Biochemist: We start with a nanobody against shikimate kinase from Bacillaceae.

Target: MKSLFLIGFMGSGKTSVMVSLARKLGLPYIDTDKAIEEEQEQRIPAIFEEEGEAAFRKYESEILQKMPKLDTVIATGGGIVEKEKNREWLKRNGTIVYLHTSLQEINKRLAEDQSRPLWKRHDKTALYTSRLAKYEDAATVRVTTDFKTPEQIADEIIELIKKQQYG

Starting design: QLQLVESGGGLVQAGGSLRLSCTASGSPSIMGWFRQGPGKEREFVAYIFWRSGSTYYADSVKGRFTISRDNAKNTLYLQMNSLKSEDTAVYYCAAIILYPDGEIVWGKGTRVTVSS

Predicted complex (target, then binder):
């Protein structure tokens, strides 16, 4: 099957949903942010601090192009959709699952998280709003996450994917 | 193409221990173990990022299983302790290769049977 790419704003639960979804499907999984840190031998906040956002976005695009195109569940960073070339690569190479979380729920989940440089450095409403259209542009399917467990969300994704295979 | 060779499966009594090995012929980015029990779907067991050694475990095996690697031998291990009957499965080694194009490679599997 085409690899499943989870996209969505930071705090949408992409990692937890990835693990649950991969377990239910019997597929391997990988987080692109972890893969960047592994290849660069640096934590993402340090990359932003020492090399800047442009360097991180370059690494993000490079790691995306290396992701398995088949039989894998992939969680992506919240900013993966910023570059048009990444959105185009995603649409060409995967089934793209948008995890939609309300701004209010994002704010609750991220209140104590110090590891997200862009969330700390930007107007949160403007960042959220600017990315909504980009997530929608890239998405094959959308699932709302508010007040749901990762297991419930994974079950919904599986049902939506089945409908597309049989539709 | 990367090749994976598992070994170390066998019959063991409940509460016992077993060590699985998987030798890779190339340079993986991530390696891991999956298992498929009788009549069940294949499920994740554990992962390791090859360079850093960062590890991840399924909840059902945390505290009982330890994934590790030997970079010099290009070999992945799974130390399985406190084995339960529900751990009975065919265990598959898997590797994620990110270059030149990302792909998943599976081993043929090694059988583990836990008797009561």
């Amino acid at each position: 099957m085409k690899s499943l790419f989870l996209i969505g704003f930071m705090g949408s639960g992409k990692t937890s949903v990835m693990v649950s979804l991969a377990r239910k499907l019997g597929l391997p999984y990988i987080d692109t942010d972890k893969a960047i840190e592994e290849e660069q031998e640096q934590r993402i906040p340090a990359i932003f601090e020492e090399e800047g956002e442009a360097a991180f976005r370059k690494y993000e695009s490079e790691i995306l192009q290396k992701m398995p195109k088949l039989d894998t569940v992939i969680a992506t960073g919240g900013g993966i959709v910023e570059k048009e070339k990444n959105r185009e690569w995603l649409k060409r190479n995967g089934t793209i699952v948008y995890l939609h979380t309300s701004l209010q729920e994002i704010n609750k989940r991220l209140a104590e998280d110090q590891s997200r440089p862009l969330w700390k450095r930007h107007d949160k409403t403007a960042l959220y709003t600017s990315r909504l259209a980009k997530y929608e542009d890239a998405a094959t399917v959308r699932v709302t996450t508010d007040f749901k467990t990762p297991e419930q969300i994974a079950d919904e994704i599986i049902e939506l994917i089945k409908k597309q295979q049989y539709g | 193409q990367l090749q994976l060779v598992e070994s170390g499966g066998g019959l063991v009594q409940a509460g016992g221990s077993l060590r699985l090995s998987c030798t890779a012929s190339g340079s993986p980015s991530i390696m891991g173990w999956f298992r498929q029990g009788p009549g069940k779907e294949r499920e994740f067991v554990a992962y390791i990022f090859w360079r850093s050694g960062s590890t991840y475990y399924a909840d059902s095996v945390k505290g009982r299983f330890t994934i590790s690697r030997d970079n010099a031998k290009n070999t992945l291990y799974l130390q399985m302790n406190s084995l339960k009957s529900e751990d009975t499965a065919v265990y598959y080694c898997a590797a994620i290769i990110l270059y030149p194009d990302g792909e998943i490679v599976w081993g043929k599997g090694t059988r583990v049977t836990v008797s009561s």

Numbering each chain sequentially, without an antibody scheme, how does the binder sit?

Structural biologist: Its Phe34, Phe44, Tyr47, Ile30 and Trp106 cover the target's Leu27 to Ile30 stretch. Binder Leu98, Gly102 and Ile104 reach the target's Lys66 to Pro68 segment, while binder Phe49, Ser52 and Tyr56 face a target helix bearing Lys34 and Glu38. All structures and effects here are model predictions, untested by experiment.

Biochemist: What happens when binder Leu98 goes to Gln?

Structural biologist: The leucine rests against target Ile30, Lys66 and Met67. The mutation is strongly disfavored by the calculation. No reliable binding pose emerges, probably because a polar amide suits this greasy patch poorly.

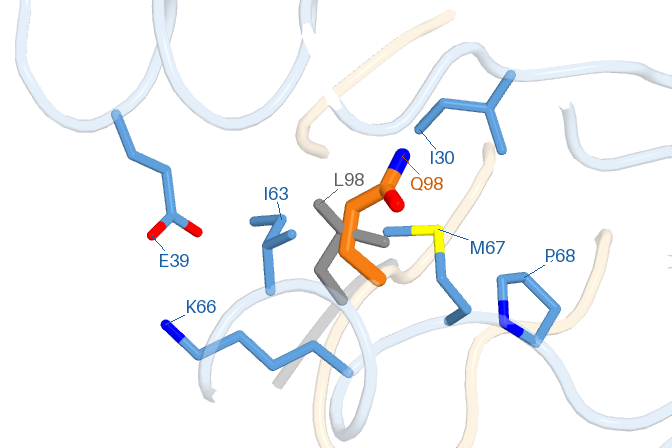
Binder Leu98 (gray) to Gln (orange), overlaid on the earlier pose, with target residues including Ile30, Lys66 and Met67 in blue. Here and below, any dashes link polar atoms that lie close in one sampled model; the discussion ignores those that don't recur across predictions.

Biochemist: And Ser52 to Tyr?

Structural biologist: The binder's serine hydrogen-bonds to target Glu38. Tyrosine comes out far behind in the prediction. The binder cannot be placed with confidence; perhaps the rigid ring does not fit beside the helix.

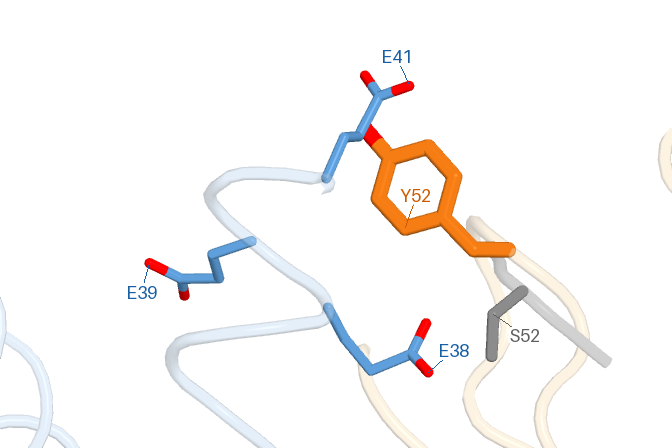
Binder Ser52 to Tyr, with target Glu38, Glu39 and Glu41.

Biochemist: What about Ile104 to Val?

Structural biologist: The isoleucine contacts target Pro28 and Pro68. Predicted affinity increases, and this becomes the working design. Valine touches both prolines too, so the contacts don't explain the gain, though a smaller side chain may fit more easily.

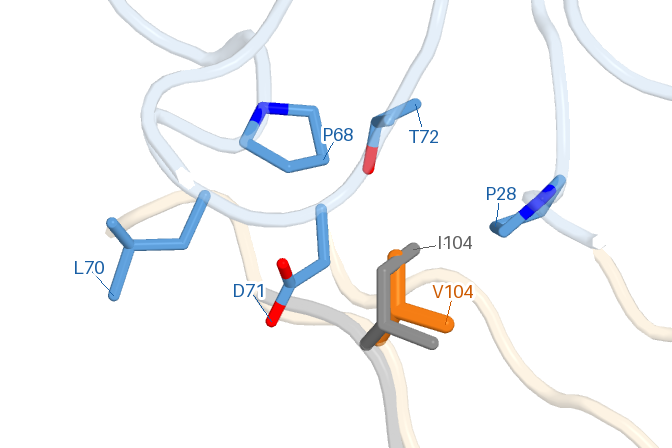
Binder Ile104 to Val, with target Pro28 and Pro68.

Biochemist: How does Leu98 to Asn fare?

Structural biologist: This replaces the leucine lying on target Ile30, Lys66 and Met67, and predicted affinity decreases sharply. As with glutamine, the pose is uncertain, which suggests that this patch needs a nonpolar partner.

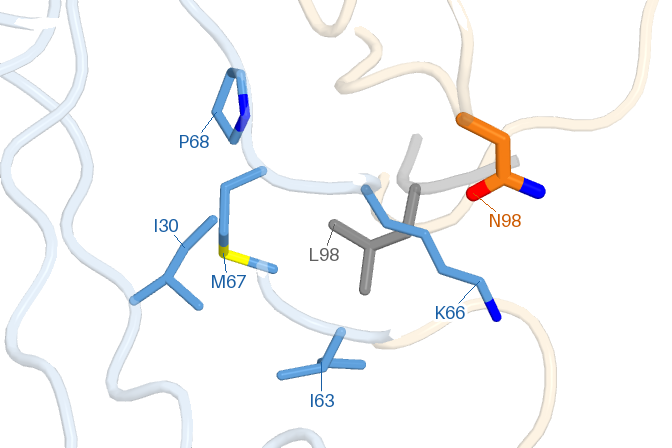
Binder Leu98 to Asn, with target Ile30, Lys66 and Met67.

Biochemist: The next step is Glu103 to Met.

Structural biologist: The glutamate only grazes target Pro68. The prediction is essentially unchanged, so glutamate stays. Methionine makes equally little contact, which probably explains the tie, although binder Tyr56 loses its hydrogen bond to target Lys34.

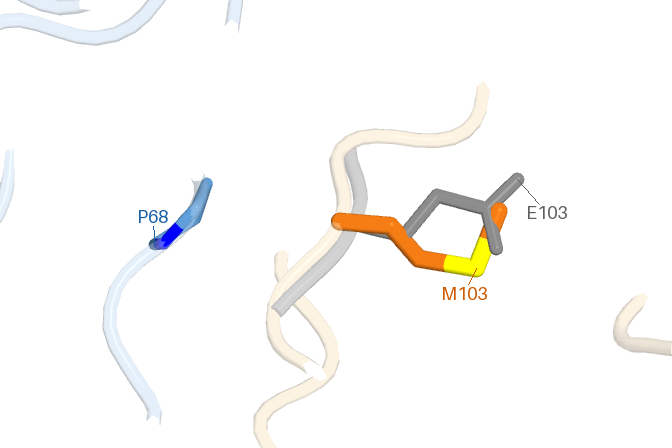
Binder Glu103 to Met, with target Pro68.

Biochemist: What does Gly102 to Phe do?

Structural biologist: The glycine's backbone hydrogen-bonds to that of target Lys66. Phenylalanine is heavily disfavored by the calculation. With no dependable pose, I can only suggest that its large hydrophobic ring disturbs the binder's loop.

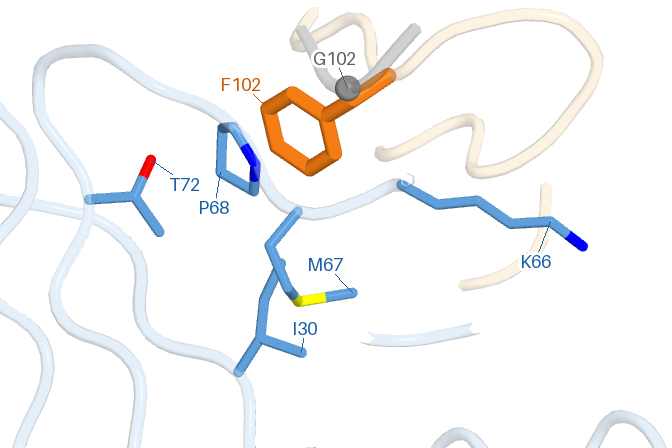
Binder Gly102 to Phe, with target Lys66, Met67 and Pro68.

Biochemist: And Ser54 to Asp?

Structural biologist: This serine has no lasting contact with the target. Aspartate comes out ahead in the prediction and joins Val104 in the working design. It lies against target Lys34 and forms a salt bridge with it. That apparently outweighs both the nearby negative charge of target Glu38 and the loss of binder Tyr56's hydrogen bond and packing with the lysine.

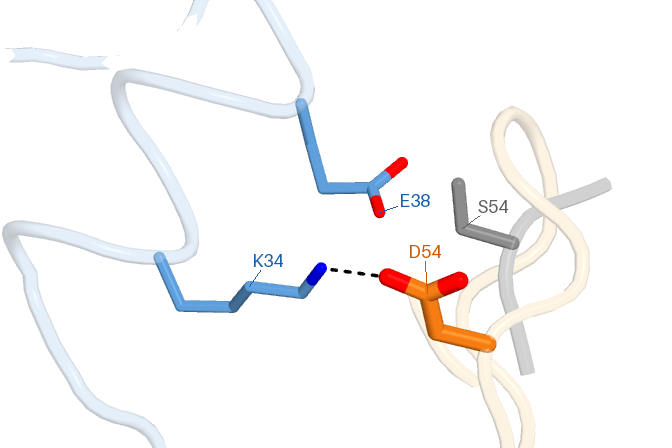
Binder Ser54 to Asp, with target Lys34 and Glu38.

Biochemist: What about Phe49 to Glu?

Structural biologist: The ring now leans on target Lys34 and Glu38. Predicted affinity decreases, so the mutation is dropped. Glutamate forms a salt bridge with that lysine but sits near Glu38's like charge. Binder Asp54 also stops packing against the lysine, and binder Arg51 loses a hydrogen bond to target Glu39's backbone. A second acid here probably cannot repay the lost ring.

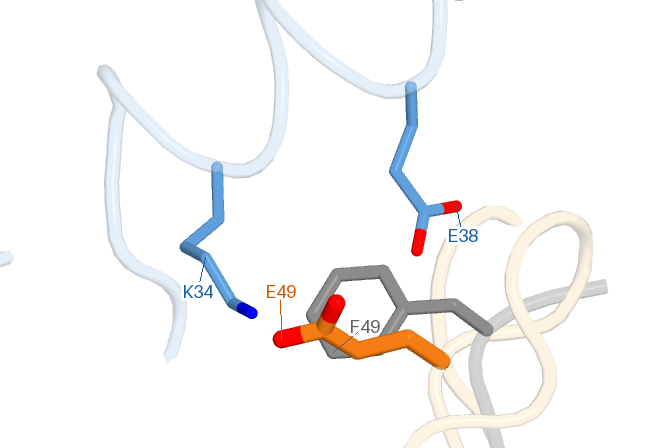
Binder Phe49 to Glu, with target Lys34 and Glu38.

Biochemist: And Phe49 to Trp?

Structural biologist: Starting from the same contacts with target Lys34 and Glu38, this mutation is favored by the calculation and enters the working design. Tryptophan keeps both and adds target Ile30 and Ala35, while binder Ile96 also reaches that isoleucine. The broader ring likely fills the space between helix and strand better.

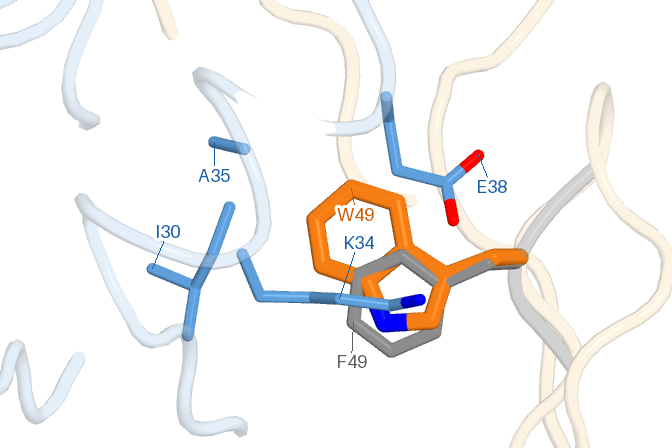
Binder Phe49 to Trp, with target Ile30, Lys34, Ala35 and Glu38.

Biochemist: How does Ser52 to Arg compare?

Structural biologist: Serine now hydrogen-bonds to target Glu38 through both backbone and side chain. Arginine comes out behind in the prediction and is not kept. Despite its positive charge, it merely brushes target Glu37 and Glu38. Binder Arg51 gains contact with the latter, but binder Asp54 loses its salt bridge to target Lys34. The long side chain may unsettle this polar network.

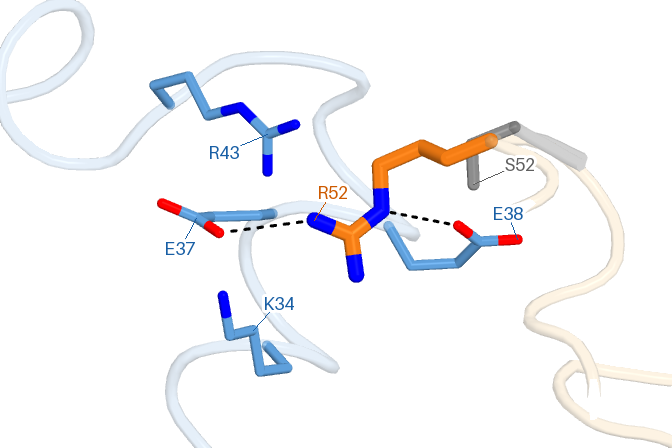
Binder Ser52 to Arg, with target Lys34, Glu37 and Glu38.

Biochemist: What happens with Val104 to Tyr?

Structural biologist: Valine nestles against target Pro28 and Pro68. Predicted affinity decreases greatly, so valine stays. Tyrosine retains only the first proline. Binder Ile96 loses target Pro28, binder Leu98 loses target Ile30, and binder Arg51 loses its bond to target Glu39. The ring probably wedges the surfaces apart.

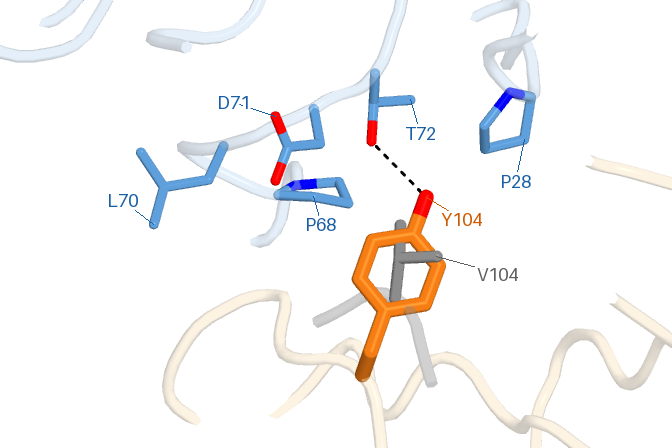
Binder Val104 to Tyr, with target Pro28, Pro68 and Thr72.

Biochemist: And Tyr56 to Gln?

Structural biologist: By now the tyrosine only skims target Tyr29 and Lys34. The calculation rates the two designs about equally, and the working design stands. Glutamine hydrogen-bonds to target Tyr29, but that may just replace a bond to water.

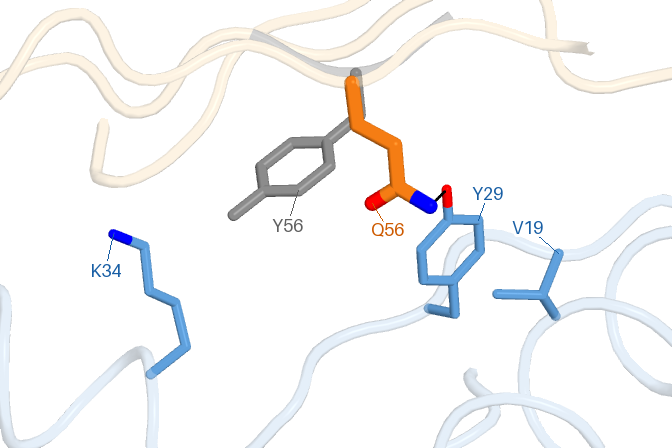
Binder Tyr56 to Gln, with target Tyr29 and Lys34.

Biochemist: What about Gly102 to His?

Structural biologist: Glycine supplies the backbone bond to target Lys66. Predicted affinity holds about level, and glycine is retained. Histidine loses that bond and lightly touches target Pro68, while binder Ile96 and Leu98 shed some packing. However, binder Pro100 and Glu103 settle against target Lys66 and Pro68 respectively, and binder Asp101 forms a salt bridge with target Lys69. These new loop contacts seem to compensate.

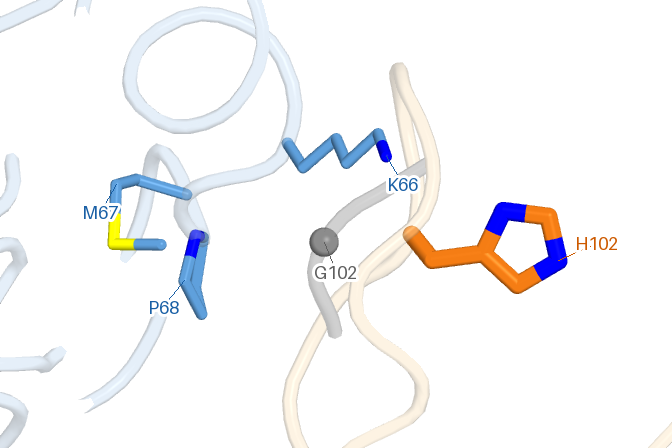
Binder Gly102 to His, with target Lys66, Met67 and Pro68.

Biochemist: The next step is Ser52 to Ile.

Structural biologist: This replaces the serine hydrogen-bonded to target Glu38. The prediction hardly moves, so serine remains. Isoleucine keeps the backbone bond and lies against target Glu37 and Glu38. Binder Arg51 gains contact with Glu38 too, while binder Leu98 loses target Ile30. Packing may offset the missing hydroxyl, with isoleucine compact enough to fit where tyrosine and arginine struggle.

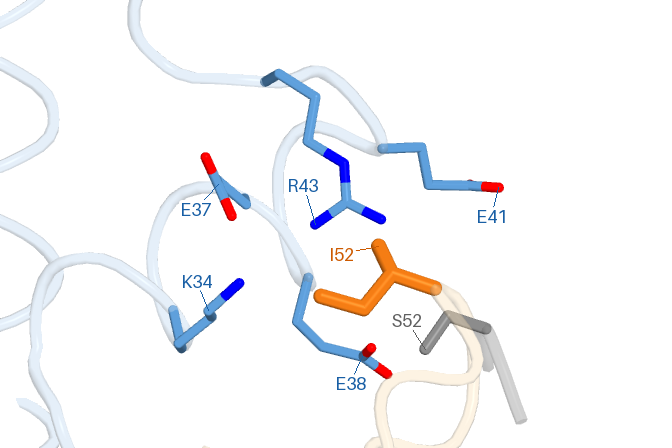
Binder Ser52 to Ile, with target Glu37 and Glu38.

Biochemist: How about Tyr56 to Ile?

Structural biologist: Tyrosine has only glancing contact with target Tyr29 and Lys34. Predicted affinity is much the same, and the mutation is not adopted. Isoleucine just grazes the target's tyrosine, so the position seems peripheral in this design.

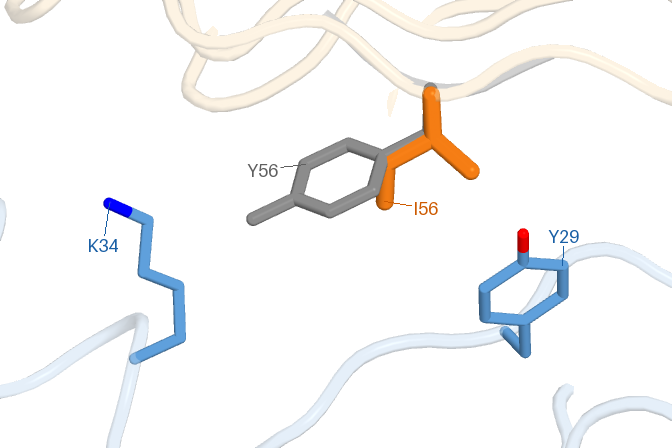
Binder Tyr56 to Ile, with target Tyr29 and Lys34.

Biochemist: And Gly102 to Phe on the current working design?

Structural biologist: Glycine still bonds to target Lys66's backbone. Phenylalanine again comes out far behind in the prediction, without a trustworthy pose. Since histidine is tolerated, losing glycine cannot be the whole explanation. Perhaps the loop can rearrange around a smaller, polar ring but not this one.

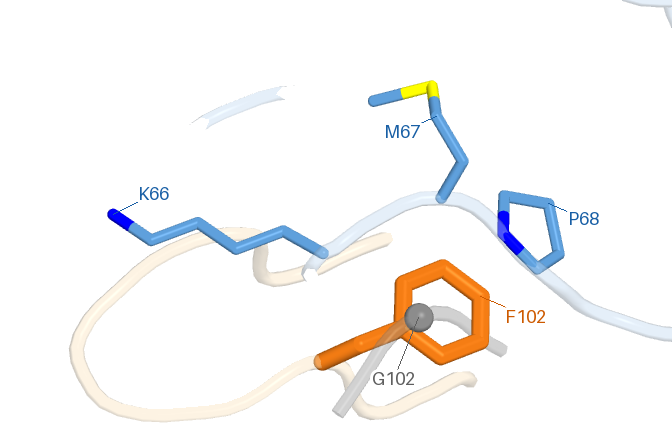
Binder Gly102 to Phe, with target Lys66, Met67 and Pro68.

Biochemist: Which design is best overall?

Structural biologist: The one combining Ile104 to Val, Ser54 to Asp and Phe49 to Trp. It comes out far ahead of the start in the prediction, with a confidently modelled interface.

Final design: QLQLVESGGGLVQAGGSLRLSCTASGSPSIMGWFRQGPGKEREFVAYIWWRSGDTYYADSVKGRFTISRDNAKNTLYLQMNSLKSEDTAVYYCAAIILYPDGEVVWGKGTRVTVSS

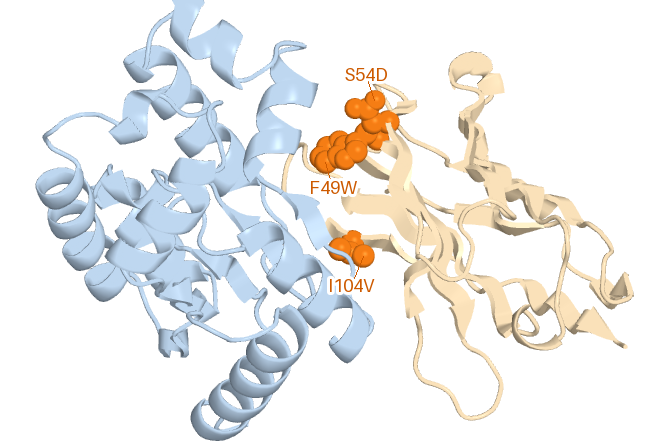
The final complex, with the target pale blue, the binder pale orange, and binder Trp49, Asp54 and Val104 as orange spheres.

Biochemist: So what does this target want from a binder?

Structural biologist: The predictions favor a nonpolar center with a polar rim. Binder Phe34, Phe44, Tyr47, Trp106, Ile30 and Ile96 cover the target's Leu27 to Ile30 stretch, though no mutation probes them. Beside them, the preferred binder residues are a broad aromatic at 49, hydrophobic leucine at 98 and small valine at 104.

At the rim, the predictions favor an acid at binder position 54 facing target Lys34, and serine or isoleucine at 52 keeping a backbone bond to target Glu38. Binder Arg51 pairs with target Glu41. Glycine or histidine serves at binder position 102, while 56 and 103 tolerate the substitutions tried.

In the binder, the calculations argue against polar amides at 98, glutamate at 49, tyrosine or arginine at 52, tyrosine at 104 and phenylalanine at 102.